Interviewer: The target is a DNA-binding helix-turn-helix protein from Monoglobus pectinilyticus.

Target sequence: MNLIKVNIGKMLYSKRMELNLSQEQMAEKCCISVRQYIDLENSKRIPMLETFINITIACDMDIGVFIHNLIESGYEITDDKNARQEKK

Starting minibinder: SSSSESIAEKLIKKLKEQIEELKKLAEGKSPSEKKKAKLIVKFAPKVIEKYEKIKEKMEKNGDEDDEEALQEALILLLFALVLVYEFIQFIKSS

A model of the two together, with the target as the first chain:
Amino acid sequence: MNLIKVNIGKMLYSKRMELNLSQEQMAEKCCISVRQYIDLENSKRIPMLETFINITIACDMDIGVFIHNLIESGYEITDDKNARQEKK
Amino acid sequence: SSSSESIAEKLIKKLKEQIEELKKLAEGKSPSEKKKAKLIVKFAPKVIEKYEKIKEKMEKNGDEDDEEALQEALILLLFALVLVYEFIQFIKSS
Repeated sequence: MNLIKVNIGKMLYSKRMELNLSQEQMAEKCCISVRQYIDLENSKRIPMLETFINITIACDMDIGVFIHNLIESGYEITDDKNARQEKK
Repeated sequence: SSSSESIAEKLIKKLKEQIEELKKLAEGKSPSEKKKAKLIVKFAPKVIEKYEKIKEKMEKNGDEDDEEALQEALILLLFALVLVYEFIQFIKSS
């Protein structure tokens, strides 16, 4: 399980609930496809850096809060511990 | 393309500069602030090292898994820069 994927999905879900939007409406807001949005919200992929930045701007997401939540969820920056396998 | 590499080089350069600034600023601060600065100073170089290892592996024999790992590392470089920058602003205001 990749904690960055998990926390991106949690942040998107929380923001969508806050805004009272459907997944389709969130995808439109972020200027990405509905399929890509659903994959991100379901923690299935790492976005490209530019896509991630655009999402944070479009949704007025606080990157500092995201980093705090990531660390609290147990994220550790090491070669061994950071070698999490994604489900295929 | 070299555009992702150029962005990463700029992020790394700025991050290294801000780490050194944070070290100086923290010298005169409370034990709590010094502790947090120490954690950040340990974290940020590890992110740089992670990026450099992935980039080196991709130059030898990269694949789709390495490309995703590279994007993850780029996002982590951005996170490190934001974290250091925000803490520097906090320390300057306290």

Designer: Every structure and binding outcome here is predicted rather than measured.

Interviewer: The first step makes Ile54→Ala/Leu74→Ile in the binder. Ile54 has no steady target contact, while Leu74, in helix 3, rests against target Leu49. What happens?

Designer: Predicted affinity increases greatly, and both mutations are kept. Ile74 still meets target Leu49, binder Lys46 reaches target Thr78, and binder Glu72 gains a hydrogen bond to target Tyr75, though other contacts go. The helices may settle differently, but neither mutation can be credited alone.

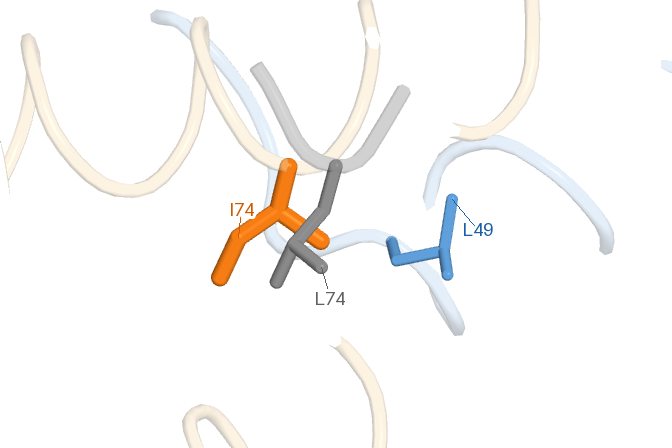
Leu74→Ile beside target Leu49, with the old side chain gray, the new one orange and the target blue. Only one of the repeated predictions is pictured each time, with dashes for its possible hydrogen bonds; the discussion ignores those that don't recur across predictions.

Interviewer: What about Ser3→Val/Ile40→Leu/Ile74→Gln? Only Ile74 has a steady partner, target Leu49.

Designer: The modelled interface improves, making this the best design so far. Gln74 stays against target Leu49, while Val3 packs against target Glu50, to which binder Ser1 and Ser4 now hydrogen-bond. Engaging the start of helix 1 may be what helps.

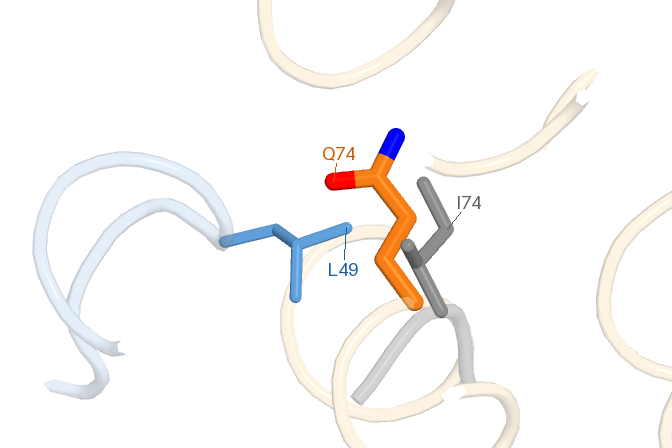
Ile74→Gln beside target Leu49.

Interviewer: Next is Ser1→Pro/Glu68→Phe. Ser1 hydrogen-bonds to target Glu50; Glu68 forms a salt bridge with target Lys5 and touches target Ile46.

Designer: This is computed to be strongly unfavorable. Pro1 has no steady contact, and Phe68 lies against target Asn2 and Ile46 without the salt bridge. A bulky ring may suit this partly polar site poorly.

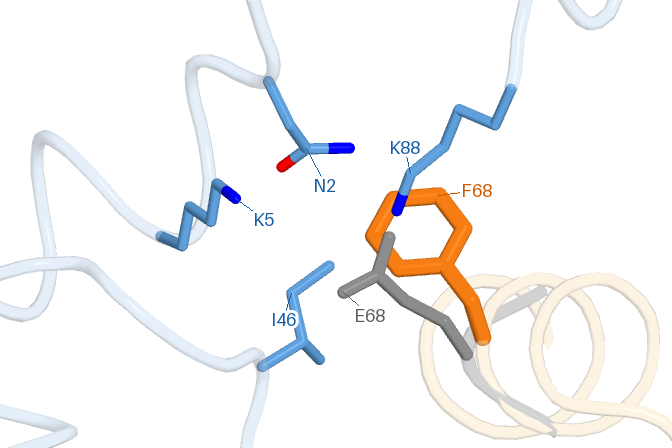
Glu68→Phe among target Asn2, Lys5 and Ile46.

Interviewer: And Glu68→Gln/Glu72→Asp/Leu78→Ala? Glu68 pairs with target Lys5, Glu72 hydrogen-bonds to target Asn2 and Tyr75, and Leu78 covers target Leu49 and Phe52.

Designer: Predicted affinity decreases sharply, and the binder can no longer be placed reliably. Aspartate may be too short for those hydrogen bonds and alanine too small for the hydrophobic patch, but the effects cannot be separated.

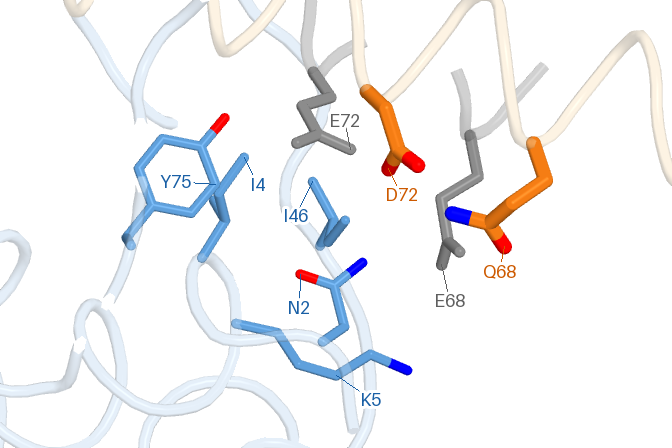
Glu68→Gln/Glu72→Asp near target Asn2, Lys5, Ile46 and Tyr75.

Interviewer: Take Ile7→Trp/Glu68→Trp. Ile7, in helix 1, sits on target Leu49, Glu50 and Ile53, and Glu68 meets target Lys5 and Ile46.

Designer: The modelled interface deteriorates badly. Trp7 keeps target Leu49 and Ile53 but loses Glu50, and Trp68 only grazes the target. One or both rings are probably too large to fit closely.

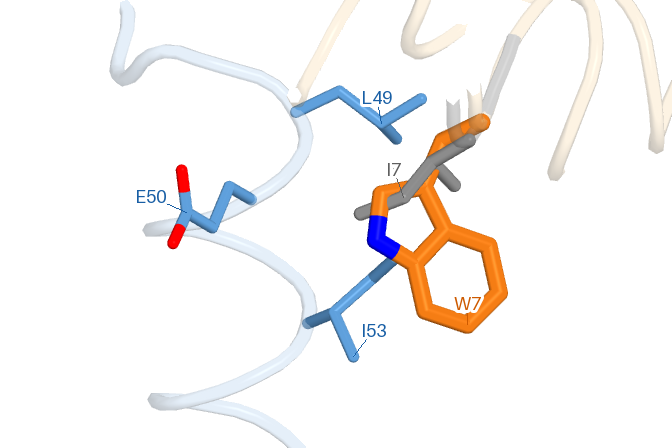
Ile7→Trp beside target Leu49, Glu50 and Ile53.

Interviewer: How does Lys38→Leu/Phe79→Tyr fare? Lys38 has no steady partner, whereas Phe79, in helix 3, nestles among target Phe52, Ile63, Phe66, Ile67, Leu70 and Ile77.

Designer: It is predicted to impair binding severely. Leu38 stays off the interface, and Tyr79 touches only target Ile67, Leu70 and Ile71. Burying a hydroxyl without a partner is costly, which may push the ring out of this hydrophobic pocket.

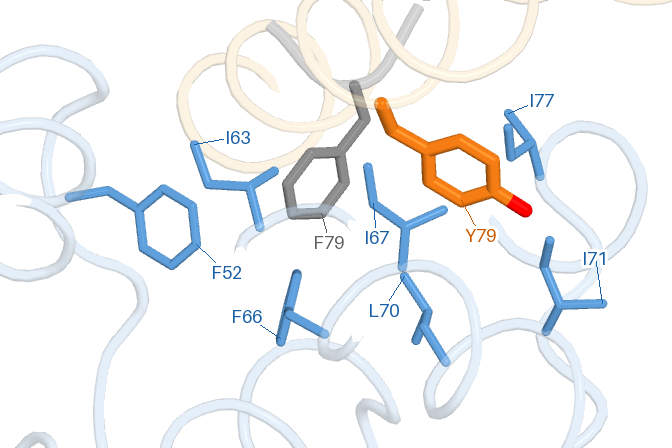
Phe79→Tyr with target Phe52, Phe66, Ile67, Leu70 and Ile71.

Interviewer: Then comes Val3→Leu/Val82→Ala/Glu86→Lys. Val3 touches target Glu50, Val82 touches target Ile63 and Ile67, and Glu86 lies near the like-charged target Asp62.

Designer: Predicted affinity decreases. Leu3 keeps its partner and Lys86 forms a salt bridge with target Asp62, but Ala82 hardly reaches target Ile63. Lost hydrophobic packing may outweigh the new charge pair.

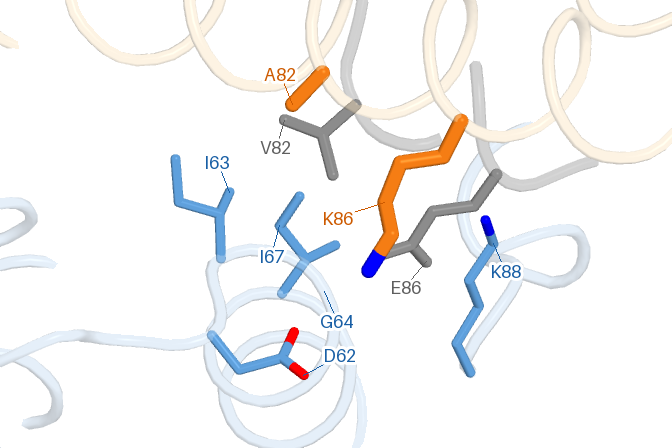
Val82→Ala/Glu86→Lys near target Asp62, Ile63 and Ile67.

Interviewer: Val3→Ser/Gln74→Leu restores two starting residues. Val3 currently contacts target Glu50, and Gln74 target Leu49.

Designer: The pair is computed to be very unfavorable. Leu74 still meets target Leu49, but Ser3 lets go of target Glu50. Both earlier gains included replacing one of these starting residues, so either reversal could be responsible.

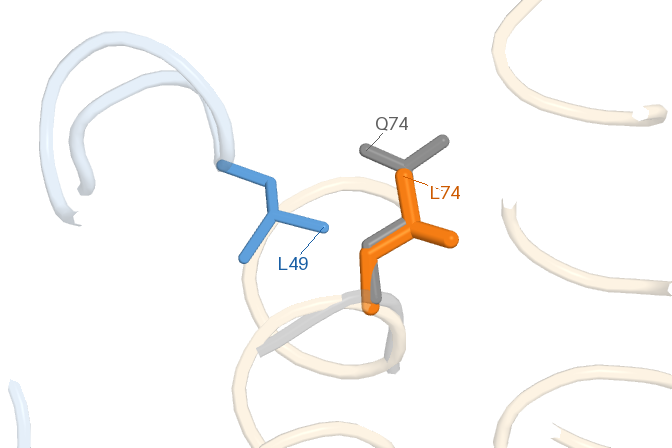
Gln74→Leu beside target Leu49.

Interviewer: What of Lys50→Thr/Phe79→Trp? Binder Lys50 has no steady contact, and Phe79 fills the pocket around target Phe52.

Designer: There is a large decrease in predicted affinity. Thr50 brushes target Asp80, while Trp79 reaches target Ile4 and Ile8 and loses Ile63, Leu70 and Ile77. The whole binder shifts, suggesting that the pocket cannot take a larger ring in the same arrangement.

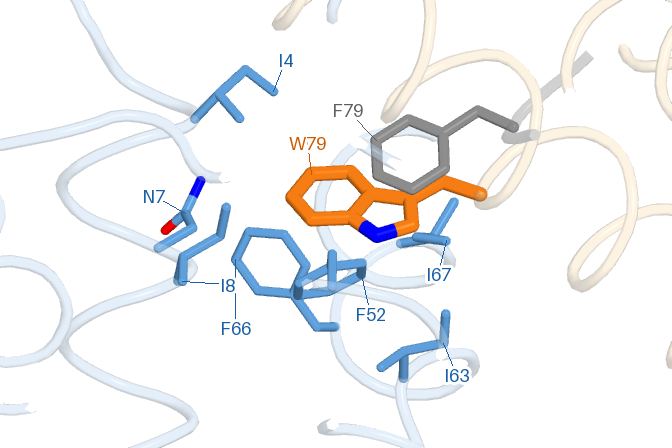
Phe79→Trp among target Ile4, Ile8, Phe52, Phe66 and Ile67.

Interviewer: Consider Val3→Ser/Lys38→Asp/Val82→Ala. Val3 meets target Glu50, Lys38 has no steady partner, and Val82 meets target Ile63 and Ile67.

Designer: The modelled interface deteriorates greatly. Ser3 hydrogen-bonds to target Glu50, Asp38 finds no partner, and Ala82 only skims the isoleucines. Each valine has now been replaced in several losing combinations, hinting that their packing matters.

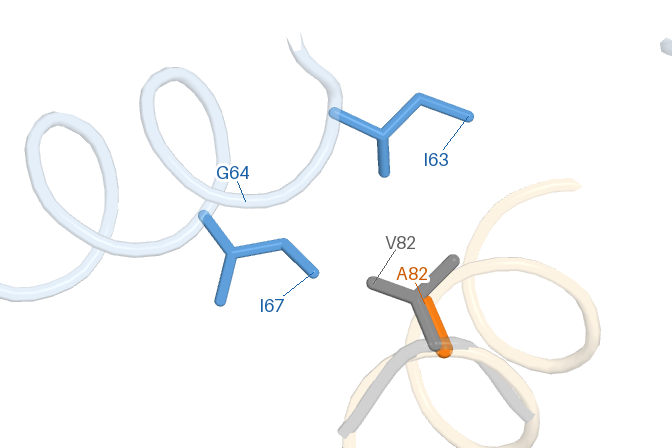
Val82→Ala beside target Ile63, Gly64 and Ile67.

Interviewer: And Leu11→Ile/Glu68→Gln/Glu86→Tyr? Leu11 grazes target Leu49, Glu68 pairs with target Lys5, and Glu86 is near target Asp62.

Designer: Predicted affinity is about unchanged, so these are not kept. Ile11 behaves much as before, and Tyr86 rests on target Gly64. Gln68 hydrogen-bonds to the backbone of target Ile46, and binder Glu64 pairs with target Arg45. Other polar contacts can apparently replace the original salt bridge.

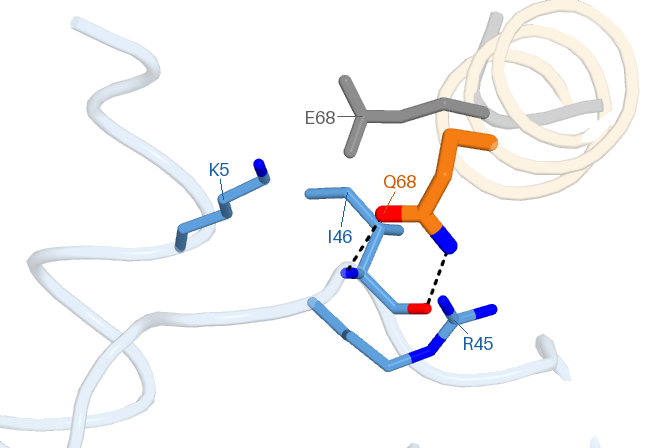
Glu68→Gln near target Lys5, Arg45 and Ile46.

Interviewer: The next step is Phe43→Pro/Lys46→Tyr/Glu86→Pro. Phe43, in helix 2, lies on target Ile77 and Thr78, Lys46 now lacks a steady contact, and Glu86 neighbors target Asp62.

Designer: It is computed to be roughly neutral and is set aside. Pro43 retains target Ile77, Tyr46 picks up target Thr78, and Pro86 has no partner. Proline usually strains helices, so the new packing and lost repulsion may be compensating.

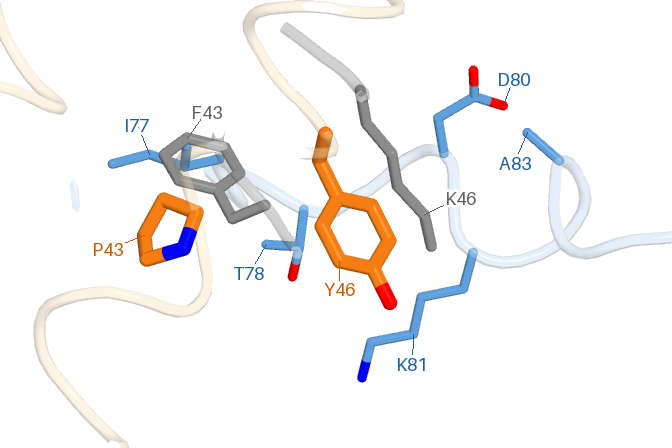
Phe43→Pro/Lys46→Tyr beside target Ile77, Thr78 and Asp80.

Interviewer: What does Leu83→Asp/Glu86→Leu do? Leu83 contacts target Ile67, and Glu86 sits close to target Asp62.

Designer: It is predicted to impair binding. Asp83 scarcely reaches target Ile67, and Leu86 just brushes target Gly64. Since other replacements at 86 are tolerated, the likelier cause is a charge where leucine met hydrophobic surface.

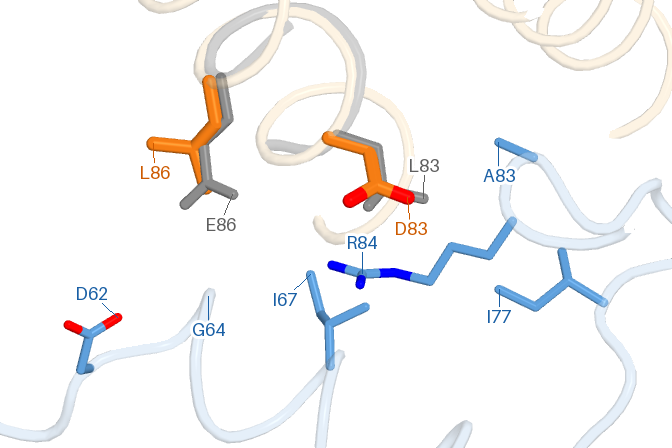
Leu83→Asp/Glu86→Leu near target Asp62, Gly64 and Ile67.

Interviewer: And Leu78→Lys/Phe79→Gln? Leu78 covers target Leu49 and Phe52, and Phe79 occupies the adjoining pocket.

Designer: Predicted affinity decreases steeply, and no trustworthy arrangement of the complex emerges. Charged and polar side chains probably cannot replace the hydrophobic center of helix 3.

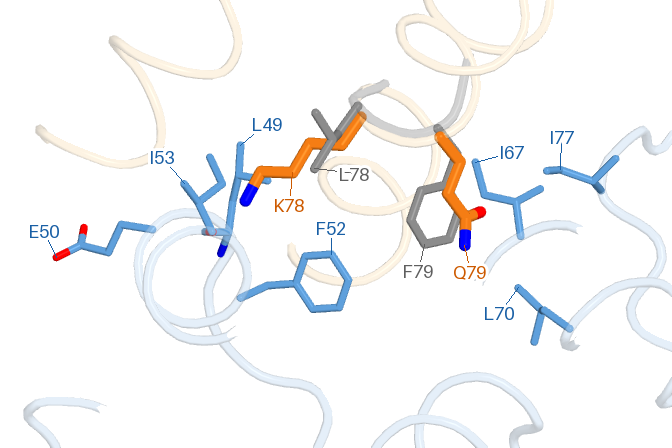
Leu78→Lys/Phe79→Gln, laid onto the earlier design's pose, near target Leu49, Phe52 and Ile67.

Interviewer: How about Phe43→Tyr/Ile75→Leu? Phe43 touches target Ile77 and Thr78, and binder Ile75 touches target Pro47 and Phe52.

Designer: This is predicted to improve binding and becomes the best design so far. Tyr43 keeps its packing and adds a hydrogen bond to the backbone of target Ile77. Leu75 adds target Leu49, against which binder Leu11 also settles. Either mutation could account for the gain. Some hydrogen bonds from binder Ser1 and Ser4 to target Glu50 disappear, so those seem dispensable.

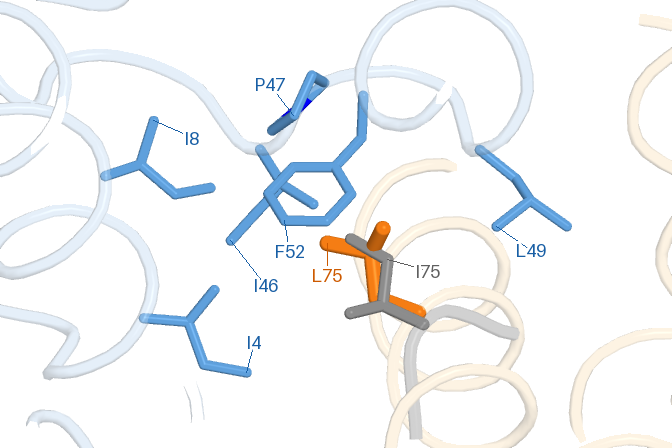
Ile75→Leu among target Pro47, Leu49 and Phe52.

Interviewer: Now Lys46→Arg/Tyr85→Asn. In this design Lys46 grazes target Asp79 and Asp80, and Tyr85 has no steady contact.

Designer: The modelled interface holds about level, and neither mutation is kept. Arg46 forms a salt bridge with target Asp80, but competition from water may leave such a pair worth little.

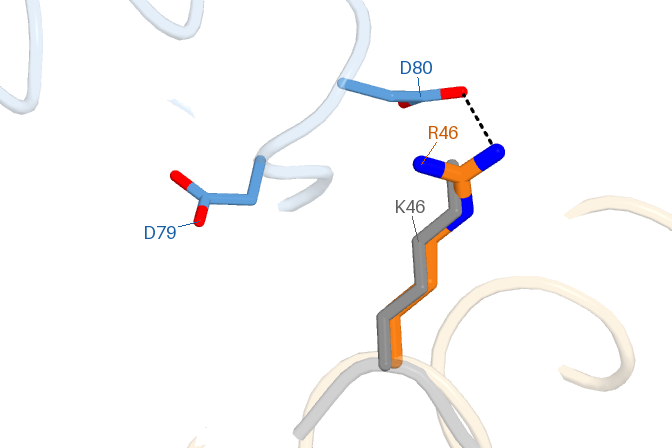
Lys46→Arg beside target Asp79 and Asp80.

Interviewer: What follows from Met58→Ala/Leu81→Val, where neither residue steadily touches the target?

Designer: Predicted binding hardly moves, so the best design so far stands. Neither smaller side chain engages the target, which probably explains the indifference.

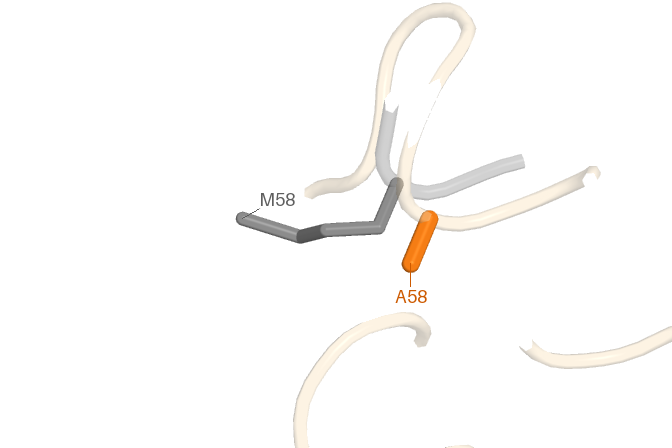
Met58→Ala, with no target residue near enough to draw.

Interviewer: And Leu39→Ile/Ala44→Gly? Leu39 brushes target Asp80 and Gln85, while Ala44 has no steady partner.

Designer: These are computed to be about neutral and are dropped. Ile39 skims target Thr78 instead, and Gly44 stays off the interface. Trading glancing contacts seems to matter little.

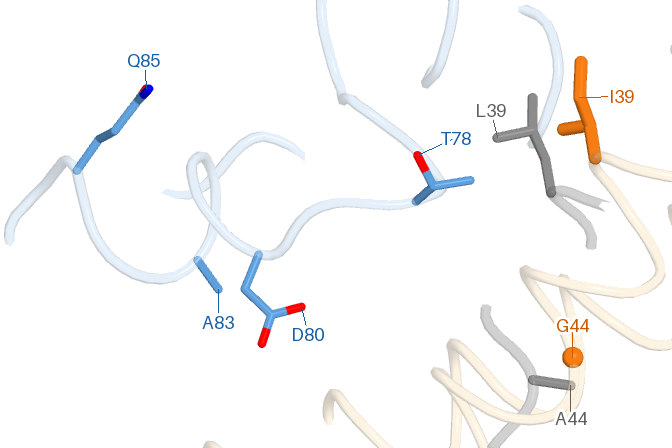
Leu39→Ile/Ala44→Gly near target Thr78, Asp80 and Gln85.

Interviewer: What about Lys10→Ala/Lys46→Arg? Lys10 lacks a steady contact, and Lys46 lightly touches target Asp79 and Asp80.

Designer: Predicted affinity stays much the same, and the pair is not kept. Ala10 has no partner, and Arg46 again pairs with target Asp80, reinforcing the impression that this bridge adds little.

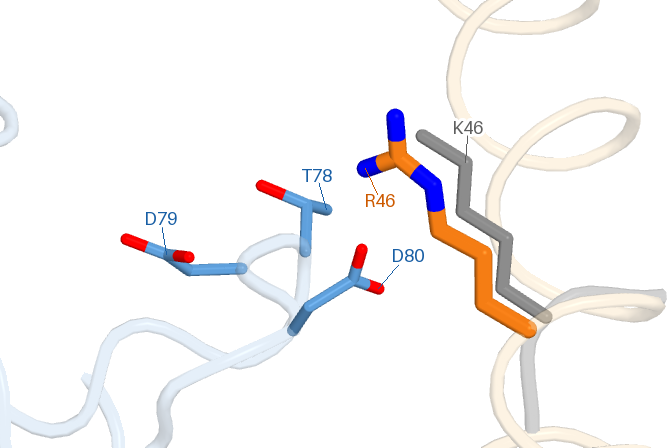
Lys46→Arg near target Thr78, Asp79 and Asp80.

Interviewer: Which design is best overall?

Designer: The one carrying Ser3→Val/Ile40→Leu/Phe43→Tyr/Ile54→Ala/Leu74→Gln/Ile75→Leu. Its predicted binding is far better than the starting design's, and its interface is modelled with confidence.

Final sequence: SSVSESIAEKLIKKLKEQIEELKKLAEGKSPSEKKKAKLLVKYAPKVIEKYEKAKEKMEKNGDEDDEEALQEAQLLLLFALVLVYEFIQFIKSS

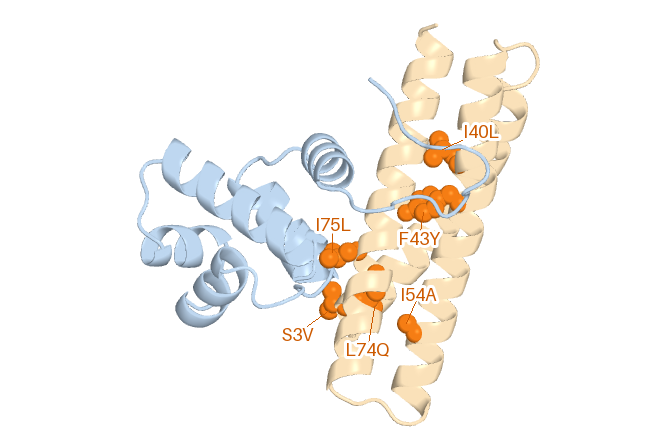
The final complex, with the target pale blue, the binder pale orange and side chains that differ from the start as orange spheres.

Interviewer: So what does this target want from a binder?

Designer: The predictions favor a hydrophobic face on binder helix 3: Leu75 and Leu78 over target Leu49 and Phe52, Phe79 in the pocket lined by target Phe52, Phe66, Ile67 and Leu70, and Val82 and Leu83 against target Ile67. Around it, they favor binder Val3 and Ile7 by target Glu50, Gln74 on target Leu49, and Tyr43 bonding to the backbone of target Ile77. Binder positions 68 and 72 appear to want polar side chains long enough to reach their partners.

They disfavor polar or charged replacements in the hydrophobic face, alanine at binder positions 78 and 82, anything larger than phenylalanine at 79, and bulky rings at 7 and 68, though every mutation comes in combination and individual roles are inferred. Extra salt bridges at the rim bring no evident predicted gain, so close hydrophobic fit comes first.